The starting design is a nanobody (VHH) that sits against an aldehyde-activating protein from Seohaeicola zhoushanensis, using all three CDR loops and part of its framework.

Target sequence: MRFTLRDAPESFGACHCTICQRISGGVNLSFNVEAAQIEITGLDAVRSYRSSEWAERSFCGTCGANLWYRSVTPSDAPHGYSIAFGALDDKSGMVFAKEICVETKPAAYAFAGTHPRLTSEEAFA

Starting nanobody: QVQLVESGGGLVQVGGSLRLSCVVSGSIFKVGGVGWYRQAPGKRREMVADIGSLGRTKYAGSVKGRFTISRDNAKKTSYLQMNNVKPEDTGVYYCRLSFMASYWGQGTQVTVSS

Predicted complex (target, then binder):
């Protein structure tokens, strides 16, 4: 399978919650795009896992690559994609601009730069 | 729990102007992309305008040049300025915040009268 984005994404970020760590195998880096911006070929090779009542996660059934997360509720809304940063072939020009759930980030590493770093309480309260 | 509240909807004459607001309760607003969508009866919600966390904007072709999206991160608020409105702009307008998951407001009705 392959996907193409109509416009270059502006930025990407990290979520350090424990679920995102488990799914990614380390650091979850992602960016959001609308459904209208993504074109997918070879959709029959995409495998999906309903991870909760409101979310679906997808990977390539051929190579196992992590692809995206998608909200599925409300069912009548157009849902975009939270795309795994590593699934892009061309990452040039994108800015690492945000981190959330930083209270669960392992102390063993840190990202450089100045950008918002939010706890889950700050983000969602 | 992230909450989004739209306001500013109402009745507006063809060719007129209206400004919609979306207030978001969590600081995730500062790192999320904001979209405005509209839904006419019997149709799906369609994208109208989008603004990224770093300020890049995008518009549906049907509203380009007439609508302007903006964000004020200090107020956790996005605005949709609707100018030169047309009958086809009638619908329920929803704001959406996106970072990982999508978060939606309850919507505000816009009705364009001729």
């Amino acid at each position: 399978m392959r996907f193409t984005l109509r416009d270059a994404p502006e930025s990407f970020g990290a979520c350090h919650c424990t679920i995102c760590q488990r799914i990614s195998g380390g650091v979850n880096l992602s960016f959001n795009v609308e459904a209208a911006q993504i074109e997918i070929t070879g959709l029959d090779a995409v495998r999906s896992y309903r991870s909760s009542e409101w979310a679906e996660r997808s990977f390539c059934g051929t190579c196992g690559a992590n692809l995206w997360y998608r909200s599925v509720t409300p069912s009548d809304a157009p849902h975009g994609y939270s795309i795994a940063f590593g699934a892009l072939d061309d990452k040039s020009g994108m800015v690492f601009a945000k981190e959330i759930c930083v209270e669960t980030k392992p102390a063993a590493y840190a990202f450089a730069g100045t950008h918002p770093r939010l706890t889950s309480e700050e983000a969602f309260a | 729990q992230v909450q989004l509240v739209e306001s500013g909807g109402g009745l507006v004459q063809v060719g007129g102007s209206l400004r919609l607001s979306c207030v978001v309760s969590g600081s995730i607003f500062k790192v999320g992309g904001v979209g405005w969508y509209r839904q006419a009866p019997g149709k799906r919600r369609e994208m109208v305008a989008d603004i990224g966390s770093l300020g890049r904007t995008k518009y549906a072709g049907s509203v380009k040049g007439r609508f302007t999206i903006s964000r004020d991160n200090a107020k956790k608020t996005s605005y949709l300025q609707m100018n030169n409105v047309k009958p086809e702009d009638t619908g329920v307008y929803y704001c959406r915040l996106s970072f990982m998951a999508s978060y939606w407001g309850q919507g505000t009705q816009v009705t364009v009268s001729s």

Residues are numbered sequentially along each chain, not by an antibody scheme. All structures and binding effects here are computed, and experiments would be needed to confirm them.

In CDR1, Ser27 and Ile28 form backbone hydrogen bonds with the target's C-terminal helix, while Val31 rests against target Lys98, Pro116 and Leu118. CDR2 runs along target Glu10, and its Lys58 reaches target Asp7 and Gln37. CDR3 meets the strands bearing target Cys15, Asn32, Ser71 and Ile100, and the framework leans on target Glu34 and Pro78. Each mutant is built on and compared with the baseline, the best design so far.

## Mutant 1: G55A and F99Y

What happens when G55A adds a methyl group to CDR2 and F99Y adds a hydroxyl to CDR3?

Result: The pair ranks worse. Ala55 only grazes target Glu10, losing the backbone hydrogen bond that glycine makes, while Tyr99 keeps the ring's contacts with target Lys98 and Ile100. The visible loss suggests a disturbed CDR2, but neither substitution is tested alone.

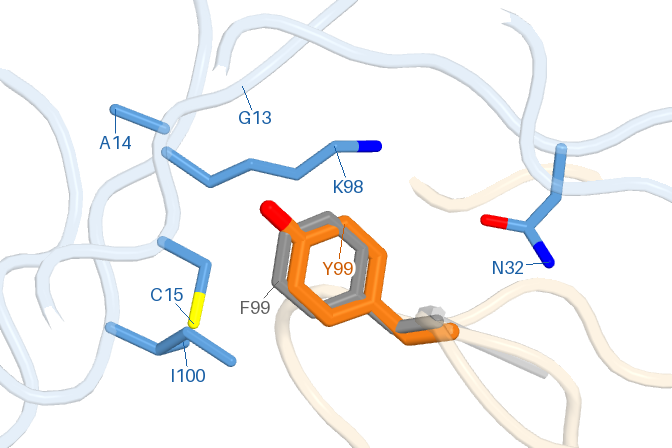
F99Y near target Asn32, Lys98 and Ile100, with the old side chain gray, the new one orange and target residues blue. In every panel, a dashed line is a polar contact in that particular model; the text goes by what most predictions agree on, which may be fewer bonds.

## Mutant 2: I28M

How does I28M, which trades a branched side chain for a flexible one, suit the target's terminal helix?

Result: It is expected to reduce affinity. Met28 still touches target Ala123 and Phe124, but its backbone hydrogen bond to Ala123 is gone, and binder Val2 loses contact with Phe124. The stiffer isoleucine may hold CDR1 in better register.

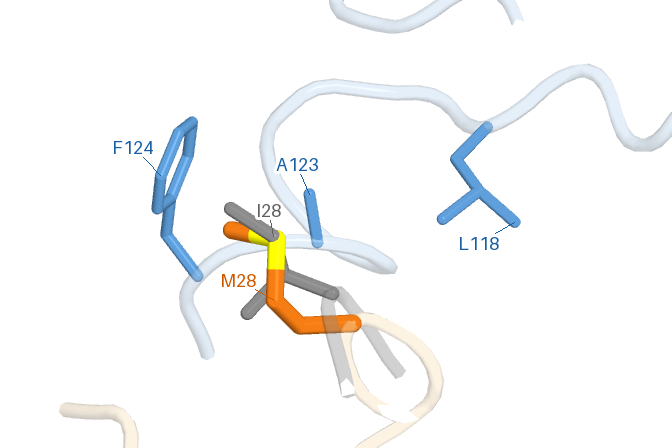
I28M beside target Leu118, Ala123 and Phe124.

## Mutant 3: S27A and K58Y

What follows if S27A removes a CDR1 hydroxyl and K58Y replaces a CDR2 charge with an aromatic ring?

Result: This mutant ranks far worse and cannot be placed reliably on the target. In the baseline, Ser27 contacts target Leu118 and Glu122, while Lys58 forms a salt bridge with target Asp7 and a hydrogen bond to Gln37. Either substitution, or both, could be responsible.

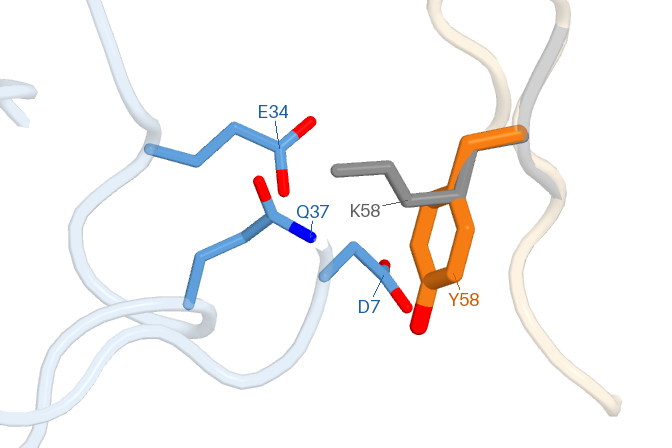
K58Y laid onto the earlier design's pose, near target Asp7, Glu34 and Gln37.

## Mutant 4: K58D

What does reversing that CDR2 charge with K58D do?

Result: K58D is predicted to be very harmful, and no dependable binding pose emerges. Aspartate cannot replace lysine's salt bridge to target Asp7, and target Glu34 also lies nearby, so repulsion between acidic groups is a plausible cause.

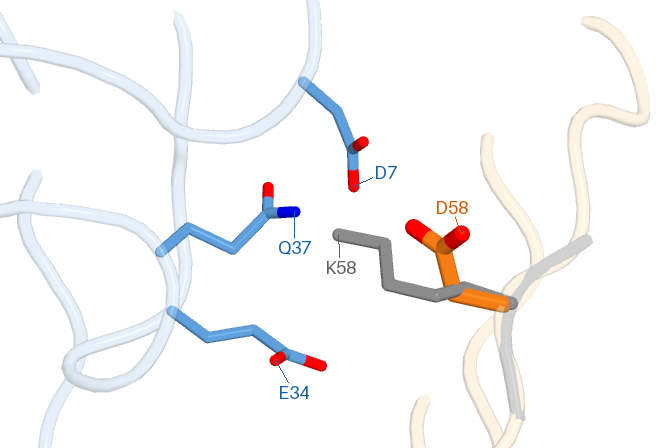
K58D overlaid on the earlier pose, with target Asp7, Glu34 and Gln37.

## Mutant 5: V31M

How does CDR1 respond when V31M lengthens a hydrophobic side chain?

Result: The mutant underperforms badly in silico, leaving its position uncertain. Val31 nestles among target Lys98, Pro116 and Leu118, with its backbone hydrogen-bonded to Lys98. That space may be too shallow for methionine.

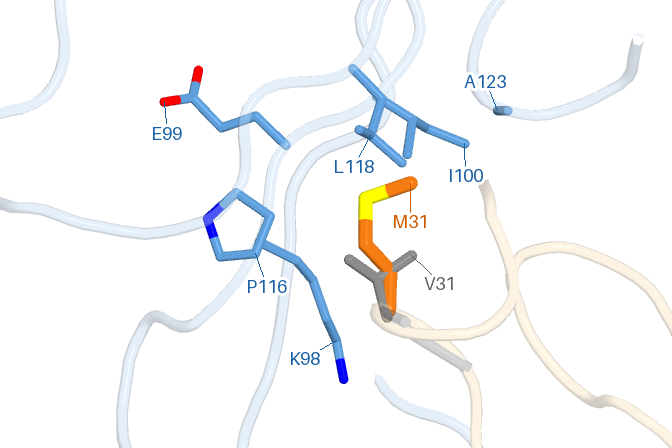
V31M laid onto the earlier pose, among target Lys98, Ile100, Pro116 and Leu118.

## Mutant 6: L54M

Does L54M, which changes shape more than size, make a difference in CDR2?

Result: It ranks worse. Leu54 lies against target Glu10, Ser11, Val95 and Ala97, whereas Met54 reaches only Glu10 and Val95. Binder positions 54 and 56 both lose backbone hydrogen bonds to Glu10, suggesting that a branched hydrophobic side chain helps seat the loop.

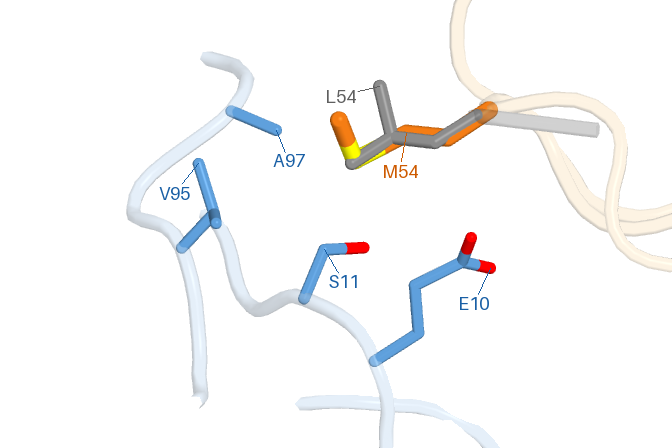
L54M with target Glu10, Ser11, Val95 and Ala97.

## Mutant 7: V31I and R56T

What comes of adding a carbon in CDR1 with V31I while R56T shortens and neutralizes a CDR2 side chain?

Result: Together they are expected to reduce affinity sharply, and the complex cannot be modelled with confidence. Isoleucine might crowd valine's site near target Pro116, or threonine might disturb the backbone bond and packing of Arg56 with target Glu10. The two effects cannot be separated.

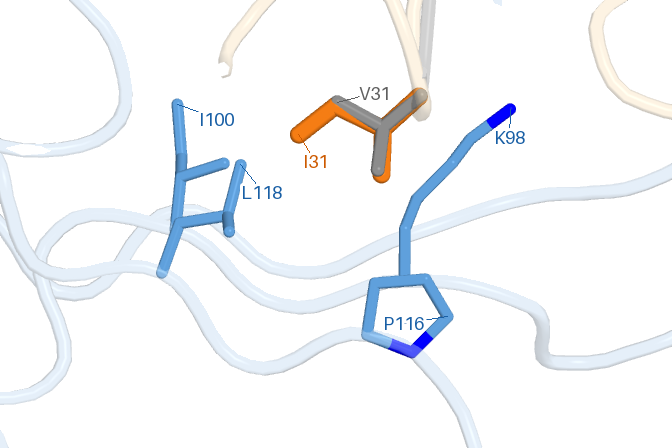
V31I overlaid on the earlier pose, beside target Lys98, Pro116 and Leu118.

## Mutant 8: S102F

What happens when S102F puts a large ring in place of a small polar group in CDR3?

Result: S102F outperforms the baseline in silico and is carried forward. Ser102 offers a backbone hydrogen bond to target Ser71; Phe102 instead spreads across target Asn32, Ser71, Gly80 and Tyr81. Binder Ser98 and Arg45 gain hydrogen bonds to target Asn32 and Asp76, respectively. Broader engagement of these strands seems to outweigh losses elsewhere, including the bond from binder Lys58 to target Gln37.

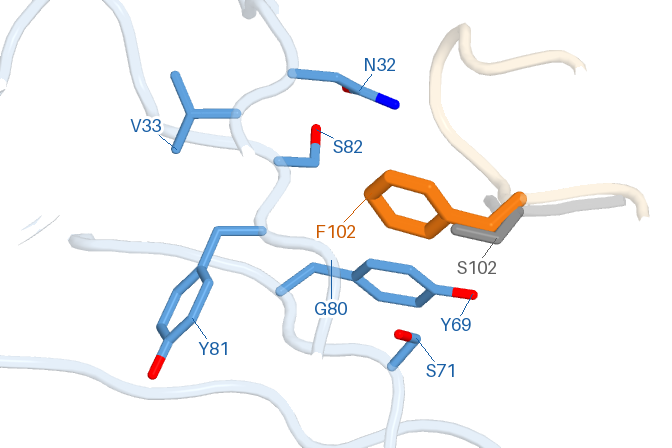
S102F against target Asn32, Ser71, Gly80 and Tyr81.

## Mutant 9: S98G and Y103F

How does CDR3 fare when S98G and Y103F each remove a hydroxyl?

Result: The pair ranks better, and both join S102F in the baseline. Gly98 uses its backbone to keep the hydrogen bonding that serine provides to target Asn32. Phe103 settles against target Phe124, which tyrosine only brushes, and binder Arg96 gains a hydrogen bond to the backbone of target Pro78. Glycine's flexibility and closer aromatic packing may both contribute, but their shares are unknown.

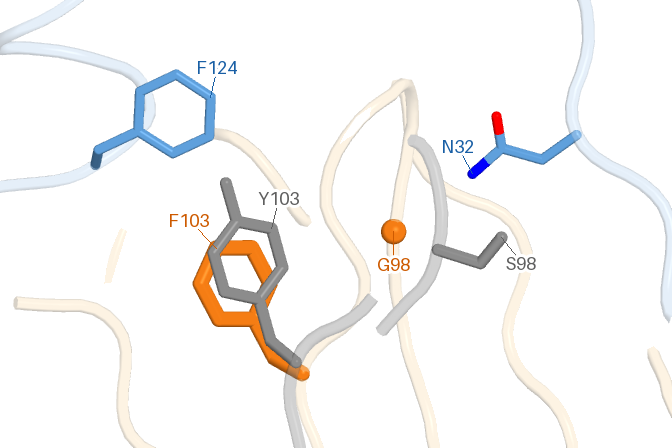
S98G and Y103F with target Asn32 and Phe124.

## Mutant 10: L54I and R56A

What if L54I moves a branch point in CDR2 while R56A trims a nearby arginine?

Result: The combination is predicted to be harmless but no better, so the baseline stays. Ile54 loses contact with target Ala97, and Ala56 lacks arginine's hydrogen bond to the backbone of target Ala8. Both keep their backbone bonds and packing with target Glu10, which may matter more.

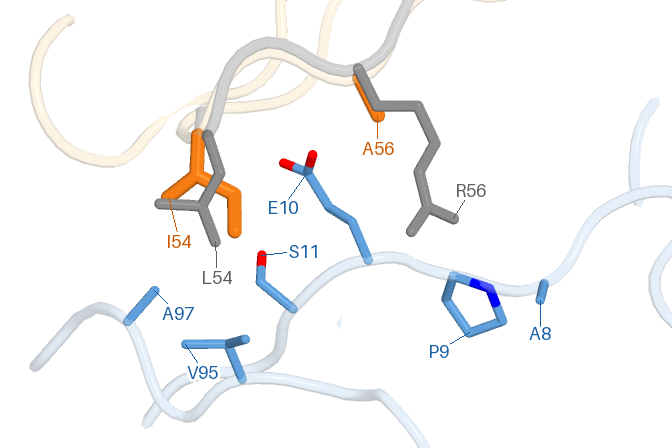
L54I and R56A near target Ala8, Glu10, Val95 and Ala97.

## Mutant 11: F102D

What does F102D do by exchanging the CDR3 ring for a carboxylate?

Result: It ranks about the same, and Phe102 is retained. The ring's packing with target Asn32, Gly80 and Tyr81 gives way to hydrogen bonds with target Ser71, His79 and the Gly80 backbone. Binder Lys58 also regains its salt bridge to target Asp7. Polar contacts can apparently stand in for packing here.

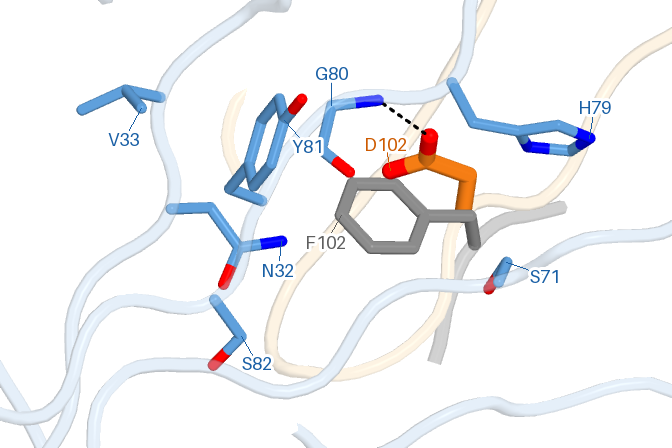
F102D among target Asn32, Ser71, His79, Gly80 and Tyr81.

## Mutant 12: F99L

How does the interface take F99L, which keeps this CDR3 position hydrophobic but removes its ring?

Result: F99L is expected to reduce affinity greatly. Leu99 retains target Lys98 and Ile100 and adds a backbone hydrogen bond to Asn32, but no longer reaches Gly13 and Ala14. Binder Ser53 also loses its bonds to target Glu10 and Lys98, so the ring may both fill this site and support CDR2.

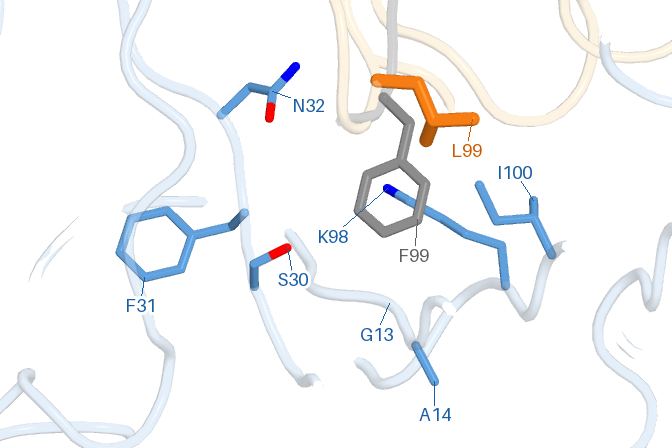
F99L beside target Gly13, Ala14, Asn32, Lys98 and Ile100.

## Mutant 13: R96L

What is the effect of R96L, which removes a positive charge at the base of CDR3?

Result: The substitution is predicted to be neutral and is not adopted. Arg96 forms a salt bridge with target Glu34 and a hydrogen bond to the Pro78 backbone, while Leu96 makes no lasting contact. Binder Trp104 picks up target Pro74, but the contacts do not fully explain why so little changes.

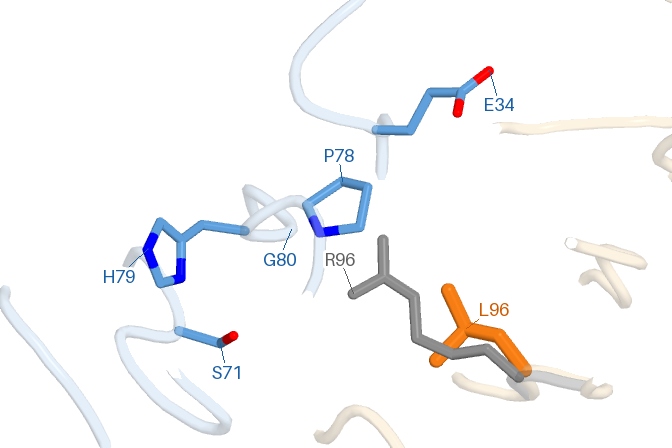
R96L near target Glu34, Pro78 and His79.

## Mutant 14: S53N

Does the longer polar side chain of S53N change how CDR2 performs?

Result: The ranking hardly moves, and Ser53 stays. Asn53 preserves serine's hydrogen bonds to target Glu10 and Lys98 and adds another to Ser11. The gain may be offset because a polar group must give up bonds to water to make it.

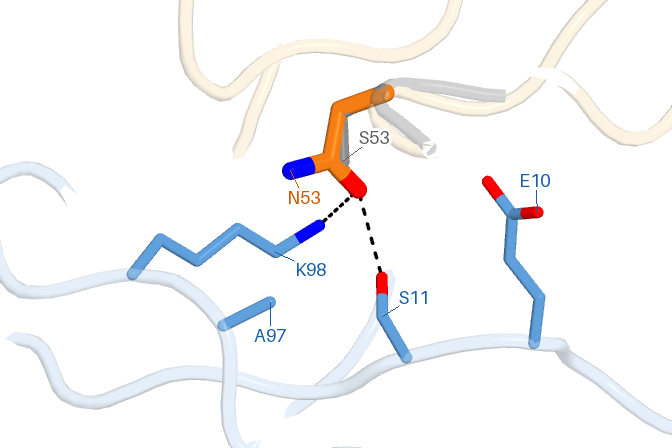
S53N with target Glu10, Ser11 and Lys98.

## Mutant 15: I28W and K58N

What happens when I28W brings a bulky ring to CDR1 and K58N puts a neutral amide in CDR2?

Result: This mutant ranks far worse. Trp28 keeps contact with target Ala123 and Phe124 and reaches Ile100, but binder positions 27 and 28 lose their backbone bonds to the terminal helix. Asn58 scarcely meets target Asp7, which lysine rests against. Tryptophan may displace CDR1, although its effect is not isolated.

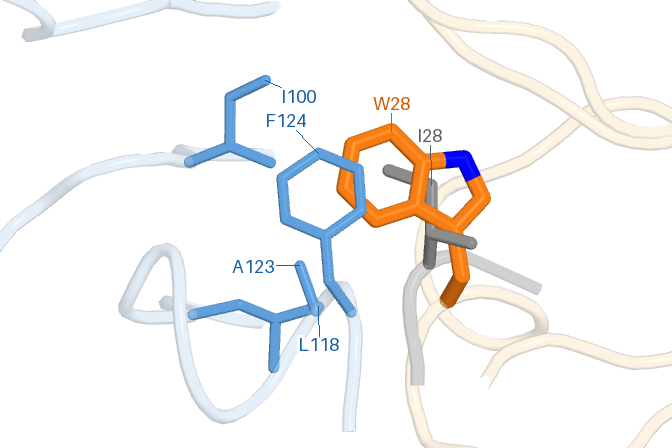
I28W beside target Ile100, Ala123 and Phe124.

## Mutant 16: K58V

How does K58V, with its short hydrophobic side chain, fare beside target Asp7?

Result: It is predicted to be harmless, with no gain to carry forward. In this baseline Lys58 touches Asp7 without a salt bridge, and Val58 does likewise. A positive charge therefore seems dispensable here, at least with the current CDR3.

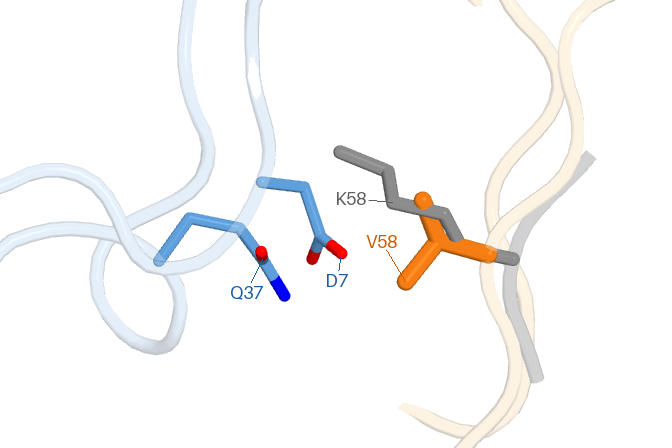
K58V near target Asp7 and Gln37.

## Mutant 17: V31Y

What does V31Y do by introducing an aromatic side chain into CDR1?

Result: It underperforms severely in silico, with no trustworthy placement on the target. As with methionine, the likely difficulty is fitting a larger group where valine meets target Lys98, Pro116 and Leu118.

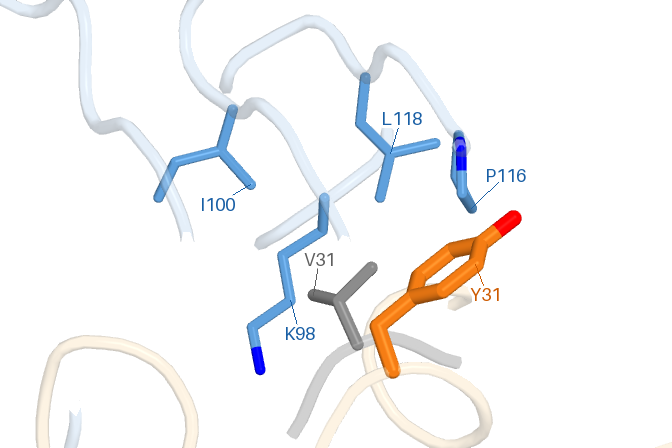
V31Y laid onto the earlier pose, among target Lys98, Pro116 and Leu118.

## Mutant 18: S27E and M100T

What follows when S27E adds an acid to CDR1 and M100T shortens a CDR3 side chain?

Result: The pair ranks about level with the baseline and is not kept. Glu27 preserves serine's contacts and adds packing against target Glu122. Thr100 holds the backbone bond to target Asn32 but gives up methionine's contacts with Cys15, Tyr69 and Ile100. Both changes may be mild, or they may cancel.

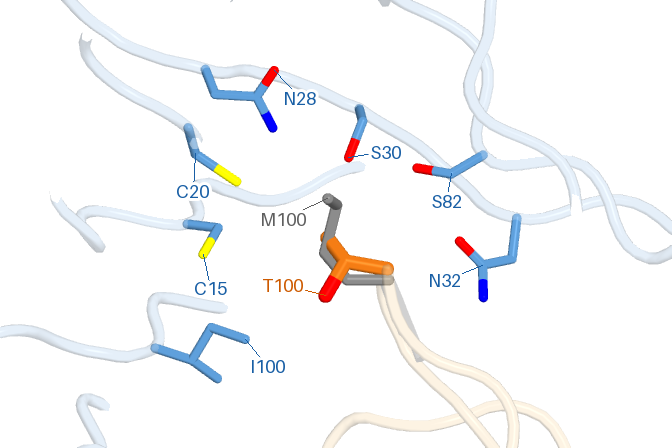
M100T near target Cys15, Asn32 and Ile100.

## Mutant 19: L54D

How does CDR2 respond to L54D, which puts a negative charge on a similarly branched side chain?

Result: L54D is predicted to be harmful. Leucine's packing with target Glu10, Ser11, Val95 and Ala97 disappears, leaving Asp54 close to the like charge of Glu10. Binder positions 53, 54 and 56 lose their backbone bonds to that glutamate, consistent with repulsion and lost packing unseating the loop.

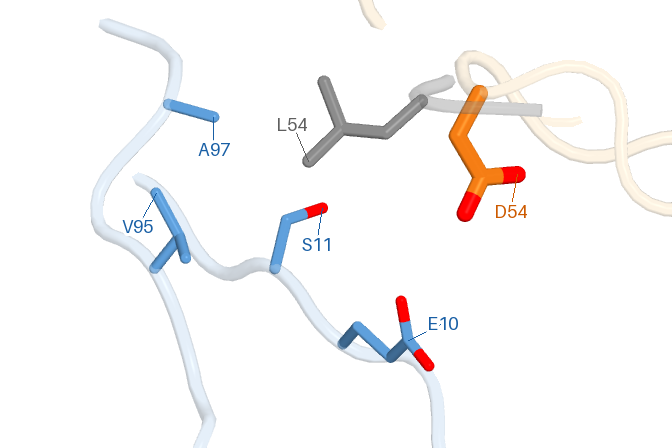
L54D with target Glu10, Ser11, Val95 and Ala97.

## The best design and what the target favors

Mutant 9, carrying S98G, S102F and Y103F, is the best design overall. It ranks far better than the start, and its interface is predicted with moderate confidence.

Final nanobody: QVQLVESGGGLVQVGGSLRLSCVVSGSIFKVGGVGWYRQAPGKRREMVADIGSLGRTKYAGSVKGRFTISRDNAKKTSYLQMNNVKPEDTGVYYCRLGFMAFFWGQGTQVTVSS

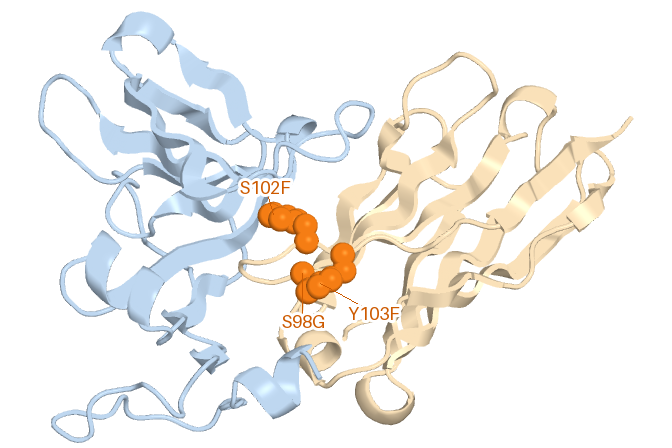
The final complex, with the target pale blue, the binder pale orange and the substitutions S98G, S102F and Y103F as orange spheres.

In CDR3, the predictions favor Phe99 reaching target Gly13, Ala14, Lys98 and Ile100, a role leucine fills poorly. Binder position 102 does well engaging the region around target Gly80, through either phenylalanine's packing or aspartate's hydrogen bonds. Gly98 and Phe103 are favored as a pair, meeting target Asn32 and Phe124.

In the other loops, the predictions favor side chains that preserve backbone hydrogen bonds: Ile28 at the target's terminal helix, compact Val31 beside target Lys98, and a branched hydrophobic residue at position 54 beside target Glu10. Binder positions 27, 53, 56, 58, 96 and 100 each tolerate at least one replacement, though some only in tested pairs. The changes to avoid, by these predictions, are extra bulk at 31, methionine at 28 or 54, and aspartate at 54 or 58, where it faces the target's own acidic residues.